Researcher: The target is a PemK/MazF family toxin of a type II toxin-antitoxin system, from a Candidatus Diapherotrites archaeon: MTQKTSLNYEQGQLAVADVLFSNQVGIKRRPVLVISRAEFNEHADDLILLRISSSPARARFDVNLSNEDVIGGELKTTSSIMVDFPATLQKDLVVKIVGKISEQKLAEVKQKMRELYGL

The starting design is a 66-residue minibinder: MSEELINKVRGHIRQMREARRNKDLEAAREAVRVALADAKATGNPEVYALLKDVGERIIAQVEAMQ

Modelled complex:
């Protein structure tokens, strides 16, 4: 059986990726949340991600993320998922999968997305 | 980094991915060689390290497909 690399990316996975910035910041290895669903991930060259801040939630569309929300991994610090900060990234810039968020936290993220988009 | 440099990096990774899609080990090695030569010419060690890391992973994946 042939297994494609894109089949390994699922919505809700936490990853470490090399993010390219178009300014003096350059390249930063950062935690991100895979928010595009598996069907999209399978066929695309890119993933759609939400940025994760190392700070607690501060803005309206931030969602708090703590170690209790993470399955199969851990966070270094209390963090937040920035729901209004999606980004695209080439799959091959994902360094590793470090876990996934709980179904409850993913539902919270999706609710904030519905609020953001008026759905 | 400059938008031009970012586009070059994206282009190199795309060529490596194409070689992997074709299961073509020789093409993958060539794509990595070209990417590293280009990165060296720009004098940006951070970009060189990135492309080397990505390239080594892709070559290993293609080797596993042989």
């Amino acid at each position: 059986m042939t297994q494609k690399t894109s089949l390994n990316y699922e919505q809700g996975q936490l990853a470490v990726a090399d993010v390219l910035f178009s300014n003096q910041v350059g390249i930063k290895r950062r935690p991100v949340l895979v928010i595009s669903r598996a069907e999209f991930n399978e066929h695309a060259d890119d993933l759609i991600l939400l940025r994760i801040s190392s700070s607690p939630a501060r803005a309206r569309f931030d969602v708090n993320l703590s170690n209790e929300d993470v399955i199969g991994g851990e966070l270094k610090t209390t963090s937040s998922i920035m729901v209004d900060f999606p980004a695209t990234l080439q799959k091959d810039l994902v360094v590793k999968i470090v876990g996934k968020i709980s179904e409850q936290k993913l539902a919270e993220v999706k609710q904030k997305m519905r609020e953001l988009y008026g759905l | 980094m400059s938008e031009e440099l970012i586009n070059k990096v994206r282009g190199h990774i795309r060529q490596m991915r194409e070689a992997r899609r074709n299961k073509d080990l020789e093409a993958a090695r060539e794509a990595v060689r070209v990417a590293l030569a280009d990165a060296k010419a720009t004098g940006n060690p951070e970009v060189y390290a990135l492309l080397k890391d990505v390239g080594e992973r892709i070559i290993a994946q293609v080797e596993a497909m042989q």

Where do they meet?

Modeller: The binder's N-terminus and first and third helices cover a target site that combines hydrophobic I27 and L93, polar S22 and Q90, acidic D18, D45, D46 and D92, and basic R29. All the complexes are computed, so structures and binding outcomes alike are predictions, not measurements.

Researcher: The first round is I13M, in the binder's first helix, where isoleucine rests against target Q90 and L93. Does predicted binding improve over the start?

Modeller: No, it declines. Methionine keeps both contacts and reaches target D92, but binder R10 and R17 lose their salt bridges to target D46 and D92. The longer side chain may unsettle its neighbours.

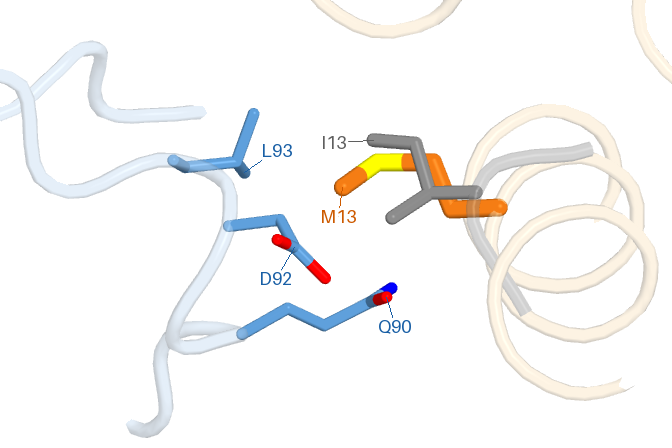
Binder replacement I13M, with the old side chain in gray, the new one in orange, and target Q90, D92 and L93 in blue. Throughout, dashed lines are the polar contacts of just the one model drawn; the discussion ignores those that don't recur across predictions.

Researcher: One helical turn along, binder R17 lies against target D45 and forms a salt bridge with D92. Is R17Y better, worse or the same?

Modeller: Worse, by prediction. No reliable pose emerges, so the new contacts are unknown. A rigid aromatic ring may fit poorly beside these acidic residues.

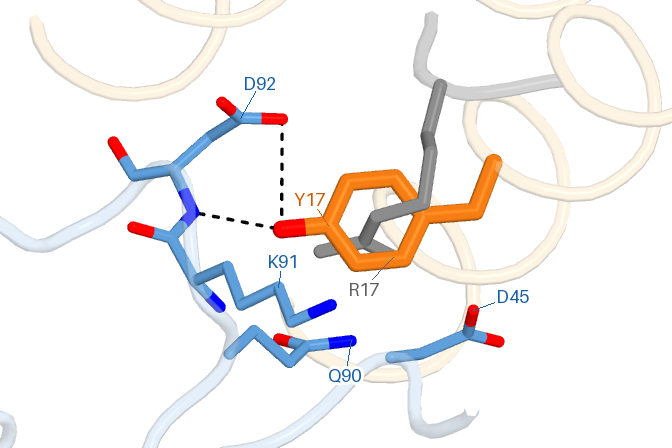
Binder R17Y with target D45, Q90, K91 and D92.

Researcher: In the third helix, binder I58 only grazes target D92. Is I58Y an upgrade?

Modeller: No, a predicted downgrade, and the binder cannot be placed with confidence. With so little target contact to lose, the larger ring may instead disturb the binder's own packing.

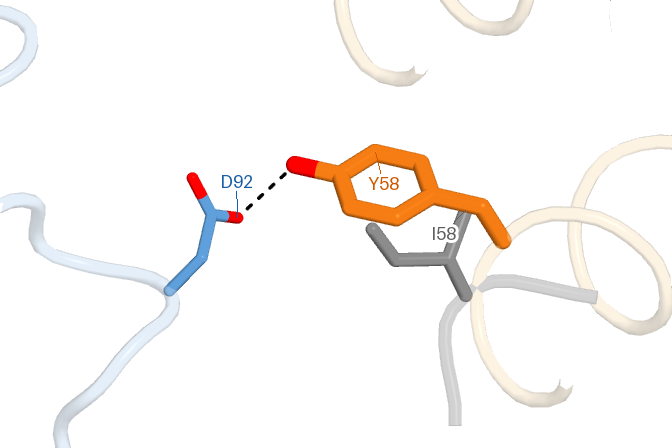
Binder I58Y beside target D92.

Researcher: Binder V47, in the same helix, just brushes target I27. Is V47W expected to bind more tightly than the working design?

Modeller: No, predicted binding is weaker. The pose is uncertain, but tryptophan is far bigger than valine and plausibly lacks room here.

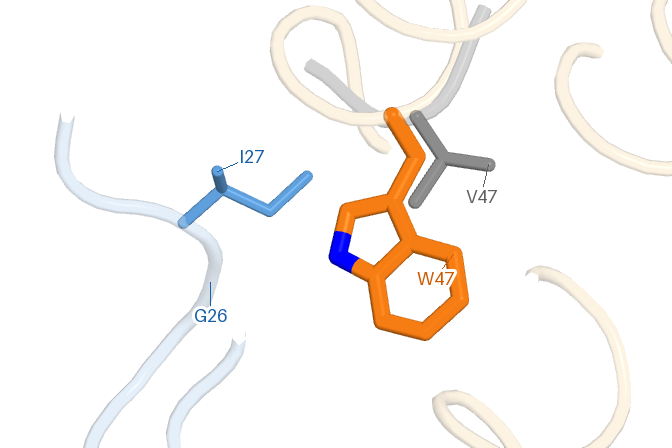
Binder V47W with target G26 and I27.

Researcher: I13V shortens the binder side chain that meets target Q90 and L93. Does binding improve?

Modeller: No, it is predicted to be on a par, so isoleucine stays. Valine keeps target Q90 and loses L93, while binder E3 gains a hydrogen bond to target S22. Like isoleucine, valine branches at the beta carbon, next to the backbone, which may be why it is tolerated.

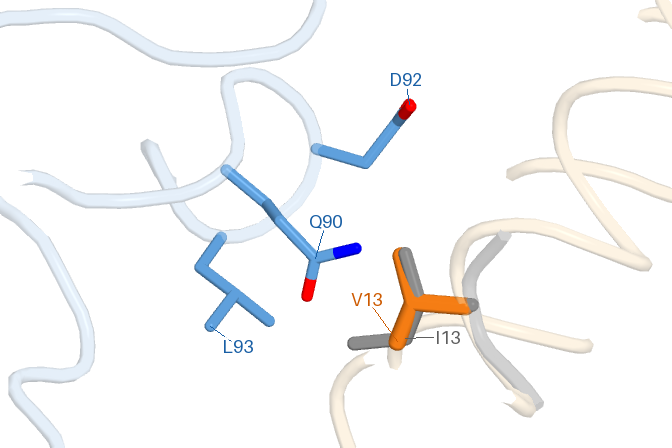
Binder I13V with target Q90, D92 and L93.

Researcher: I13L puts an isomer in place of that isoleucine against target Q90 and L93. Better, worse or the same?

Modeller: The prediction is worse, with no dependable pose. Leucine is equally large and similarly hydrophobic but branches one carbon farther out, which suggests that shape matters here.

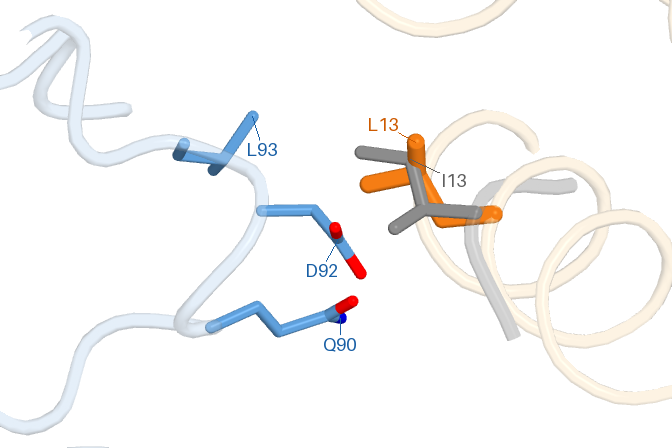
Binder I13L near target Q90, D92 and L93.

Researcher: Binder V9, in the first helix, makes only glancing contact with target L20. Is V9P an upgrade?

Modeller: No, a large predicted downgrade, and the complex has no clear arrangement. Proline lacks the backbone hydrogen needed for helical hydrogen bonding, so it probably distorts a helix that carries much of the interface.

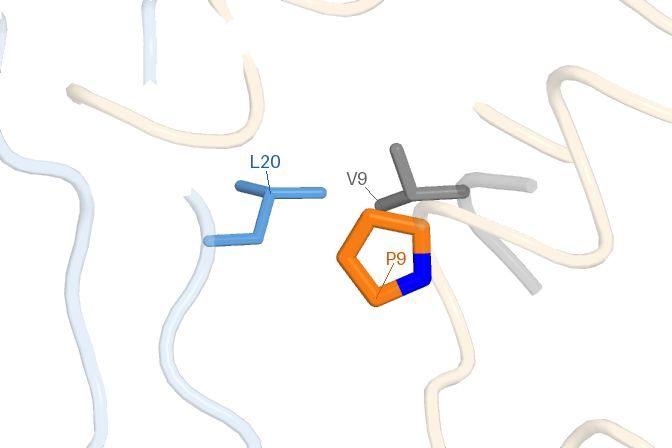
Binder V9P beside target L20.

Researcher: Binder M1, in the terminal loop, touches target G26 and I27 and makes backbone-to-backbone hydrogen bonds with F21 and N23. Does M1Y tighten predicted binding?

Modeller: No, it is essentially unchanged. Tyrosine keeps those contacts and adds packing against target L20 and a backbone bond to Q24. Binder V9 also settles against target L20, yet the extra contacts bring no clear benefit.

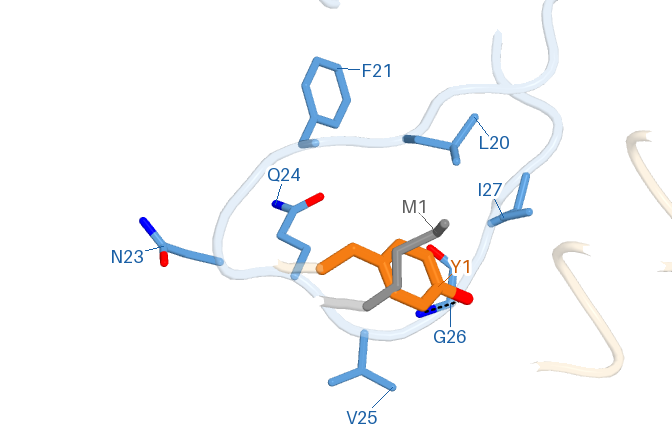
Binder M1Y with target L20, F21, N23, Q24, V25, G26 and I27.

Researcher: Binder E46, in the third helix, scarcely reaches target I27. Does E46V improve binding?

Modeller: No, computed binding declines, and no trustworthy pose shows why. Valine might seem suited to a hydrophobic neighbour, but it favors helices less than glutamate does, which could be the cost.

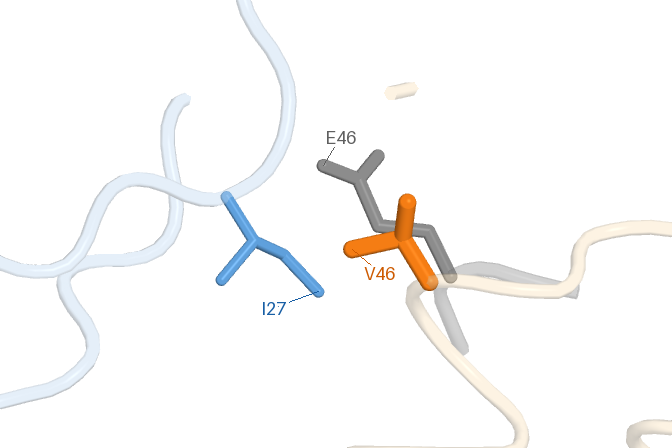
Binder E46V beside target I27.

Researcher: I13Y brings a ring to where the binder's isoleucine meets target Q90 and L93. Is that better, worse or the same?

Modeller: Far worse in the prediction, with the binder's placement unresolved. Taken with methionine and leucine, this suggests a snug space that suits a compact, beta-branched side chain.

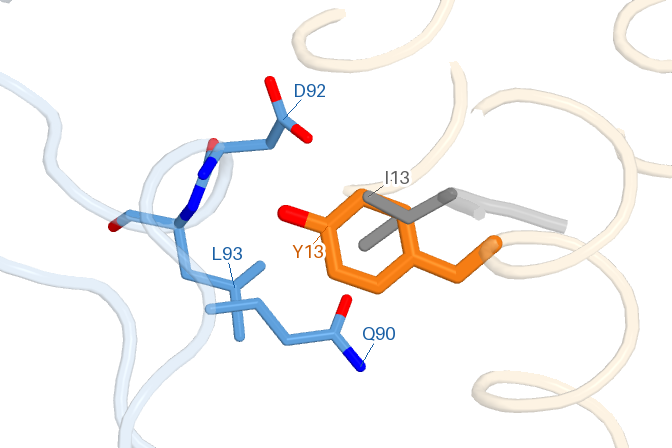
Binder I13Y with target Q90, D92 and L93.

Researcher: Binder R57, in the third helix, hydrogen-bonds to the backbone of target D92. Is R57V an upgrade?

Modeller: No, more of a predicted sidegrade, so arginine stays. Valine makes no lasting target contact, and binder D53 loses its salt bridge to target R29. Gains elsewhere may compensate, with binder E3, V9 and R17 adding contacts to target S22, L20 and D92, respectively.

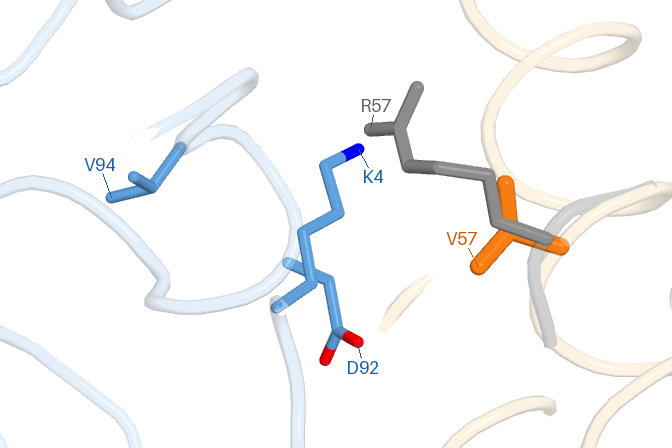
Binder R57V with target K4, D92 and V94.

Researcher: M1L replaces the methionine that lies on target G26 and I27 and pairs with the backbone of F21 and N23. Is tighter binding expected?

Modeller: Yes, it is predicted to bind more tightly, and M1L enters the working design. Leucine keeps those contacts, and both it and binder V9 now pack against target L20. Tyrosine gains that packing without benefit, so the contacts alone don't explain this. Leucine may simply fit better between target L20 and I27.

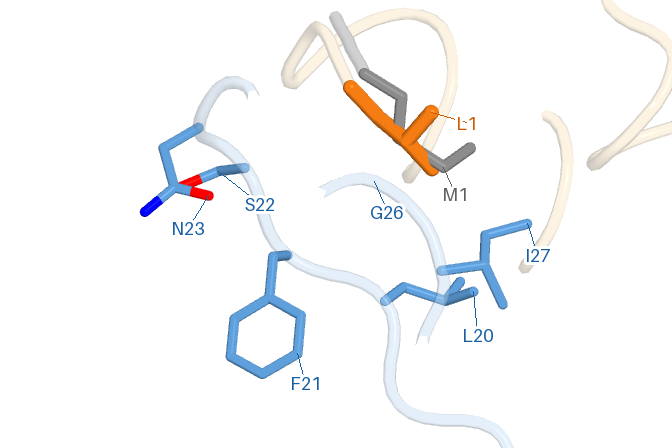
Binder M1L with target L20, F21, S22, N23, G26 and I27.

Researcher: In this working design, binder R17 forms salt bridges with both target D45 and D92. Does R17Y improve binding here?

Modeller: No, modelled binding declines. Tyrosine still leans on target D45 but forms neither bridge. It may keep the burden of a bulky side chain without the charge that offsets it.

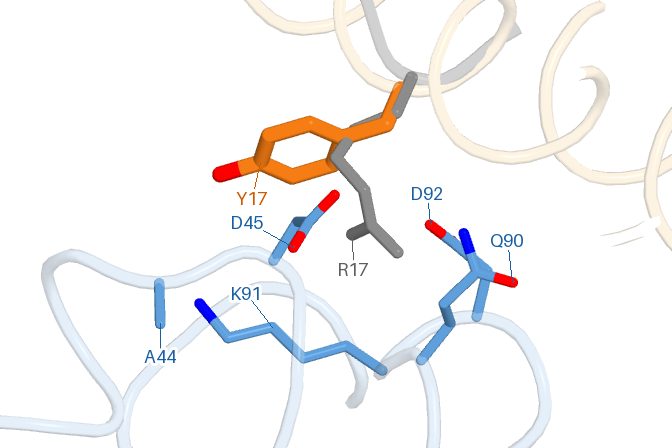
Binder R17Y with target A44, D45, Q90, K91 and D92.

Researcher: Binder R21, in the first helix, also has a salt bridge to target D45. Is R21K better, worse or the same?

Modeller: Better, as predicted, so it joins M1L in the working design. Lysine keeps the positive charge but holds no persistent contact with the target. The contacts don't explain the gain.

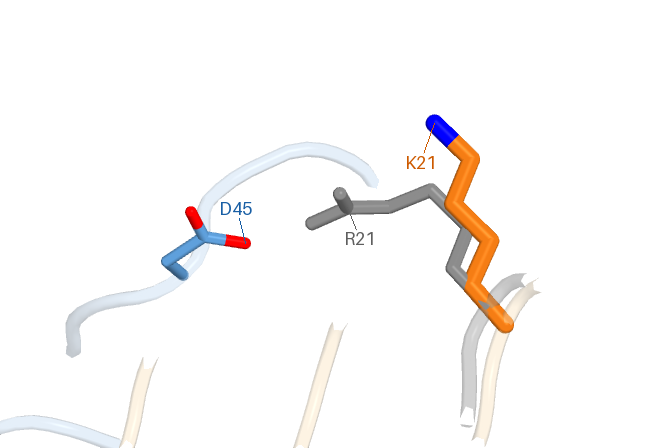
Binder R21K beside target D45.

Researcher: R17S removes the binder arginine that bridges target D45 and D92. Is it an upgrade on M1L/R21K?

Modeller: Yes, a predicted upgrade, and it is carried forward. Serine hardly reaches either acid, but binder K21 now pairs with target D45, and binder I13 packs against target D92. Against that, binder E18 nears the like charge of target D45, and binder D53 loses its bridge to target R29. A small residue may let its neighbours settle in where tyrosine would not, though serine appears only with K21 present.

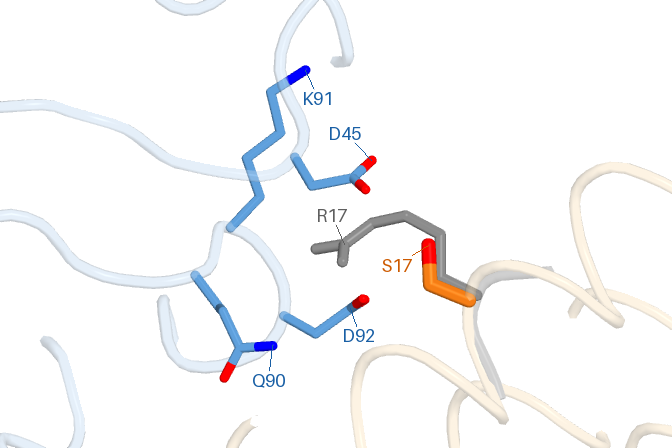
Binder R17S with target D45, Q90, K91 and D92.

Researcher: R57M replaces the binder arginine that hydrogen-bonds to the backbone of target D92. Does modelled binding tighten?

Modeller: No, it is essentially unchanged, and the replacement is not kept. Methionine packs against target D92 instead, and binder E46 meets target I27. As valine is also tolerated, that hydrogen bond looks dispensable.

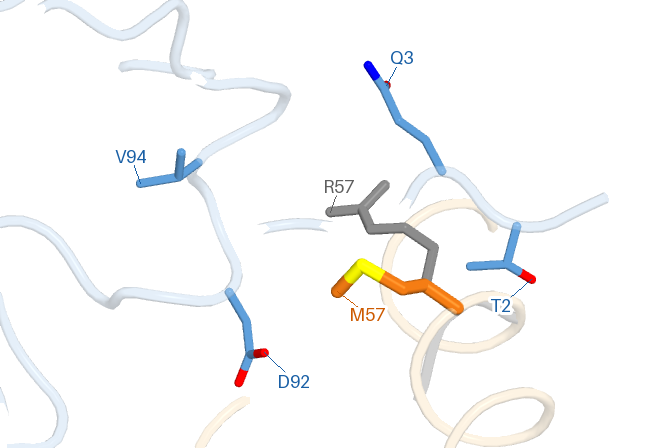
Binder R57M with target T2, Q3, D92 and V94.

Researcher: Binder I13 now contacts target Q90, D92 and L93. Does I13W improve on the working design?

Modeller: No, predicted binding declines sharply. Tryptophan keeps target Q90 and L93 and trades D92 for L20, while binder R10 loses its bridge to target D46. As with tyrosine, the ring probably overfills the space.

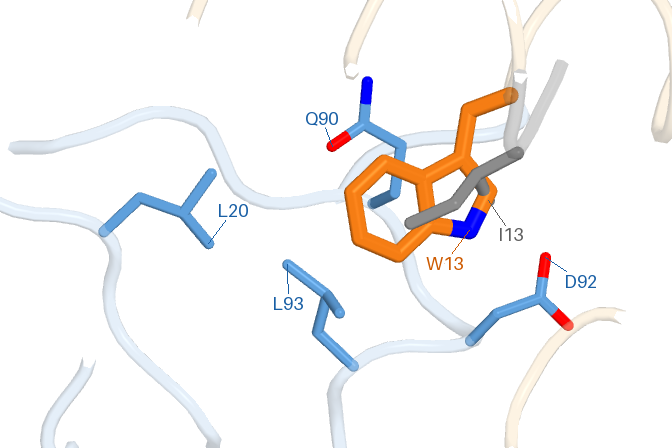
Binder I13W with target L20, Q90, D92 and L93.

Researcher: Binder R10, in the first helix, has a salt bridge to target D46, plus packing and a backbone hydrogen bond with Q90. R10E reverses its charge. Better, worse or the same?

Modeller: The prediction is better, and R10E is kept. Of those contacts, only the bond from the binder's backbone to target Q90 survives. Elsewhere, binder D53 regains target R29, binder E46 packs against target I27, and binder L1 shifts a backbone bond from target Q24 to F21, which binder I6 no longer touches. The local contacts don't explain the gain, but the binder may sit more favorably overall.

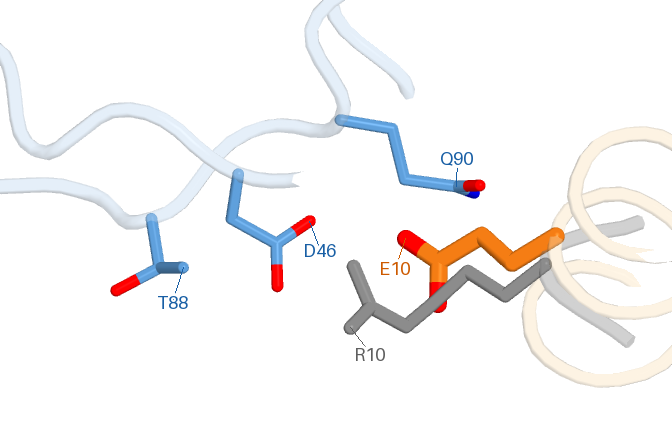
Binder R10E with target D46, T88 and Q90.

Researcher: Which design is best overall?

Modeller: M1L/R10E/R17S/R21K, which has a confidently modelled interface and is predicted to bind far better than the start: LSEELINKVEGHIRQMSEARKNKDLEAAREAVRVALADAKATGNPEVYALLKDVGERIIAQVEAMQ

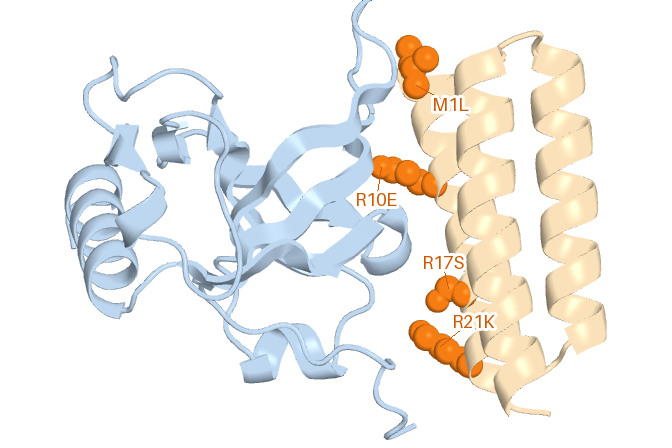
The whole final complex, with the target in pale blue, the binder in pale orange, and the side chains changed by M1L/R10E/R17S/R21K as orange spheres.

Researcher: What does this target want from a binder?

Modeller: The predictions favor a closely fitted hydrophobic centre, with binder L1, I6, V9, I13 and L50 covering target L20, I27 and L93. Leucine does best of the residues tried at binder position 1, where the backbone pairs with target F21 and N23. Position 13 favors compact, beta-branched isoleucine or valine.

At the acidic edge, they favor serine at binder position 17 and lysine at 21, with binder K21 and R20 pairing with target D45 and D92. Glutamate beats arginine at position 10, so an acidic surface need not reward every possible salt bridge. Position 57 is tolerant.

They disfavor leucine, methionine and especially aromatic rings at binder position 13, proline at 9, valine at 46, and bulky rings at 17, 47 and 58.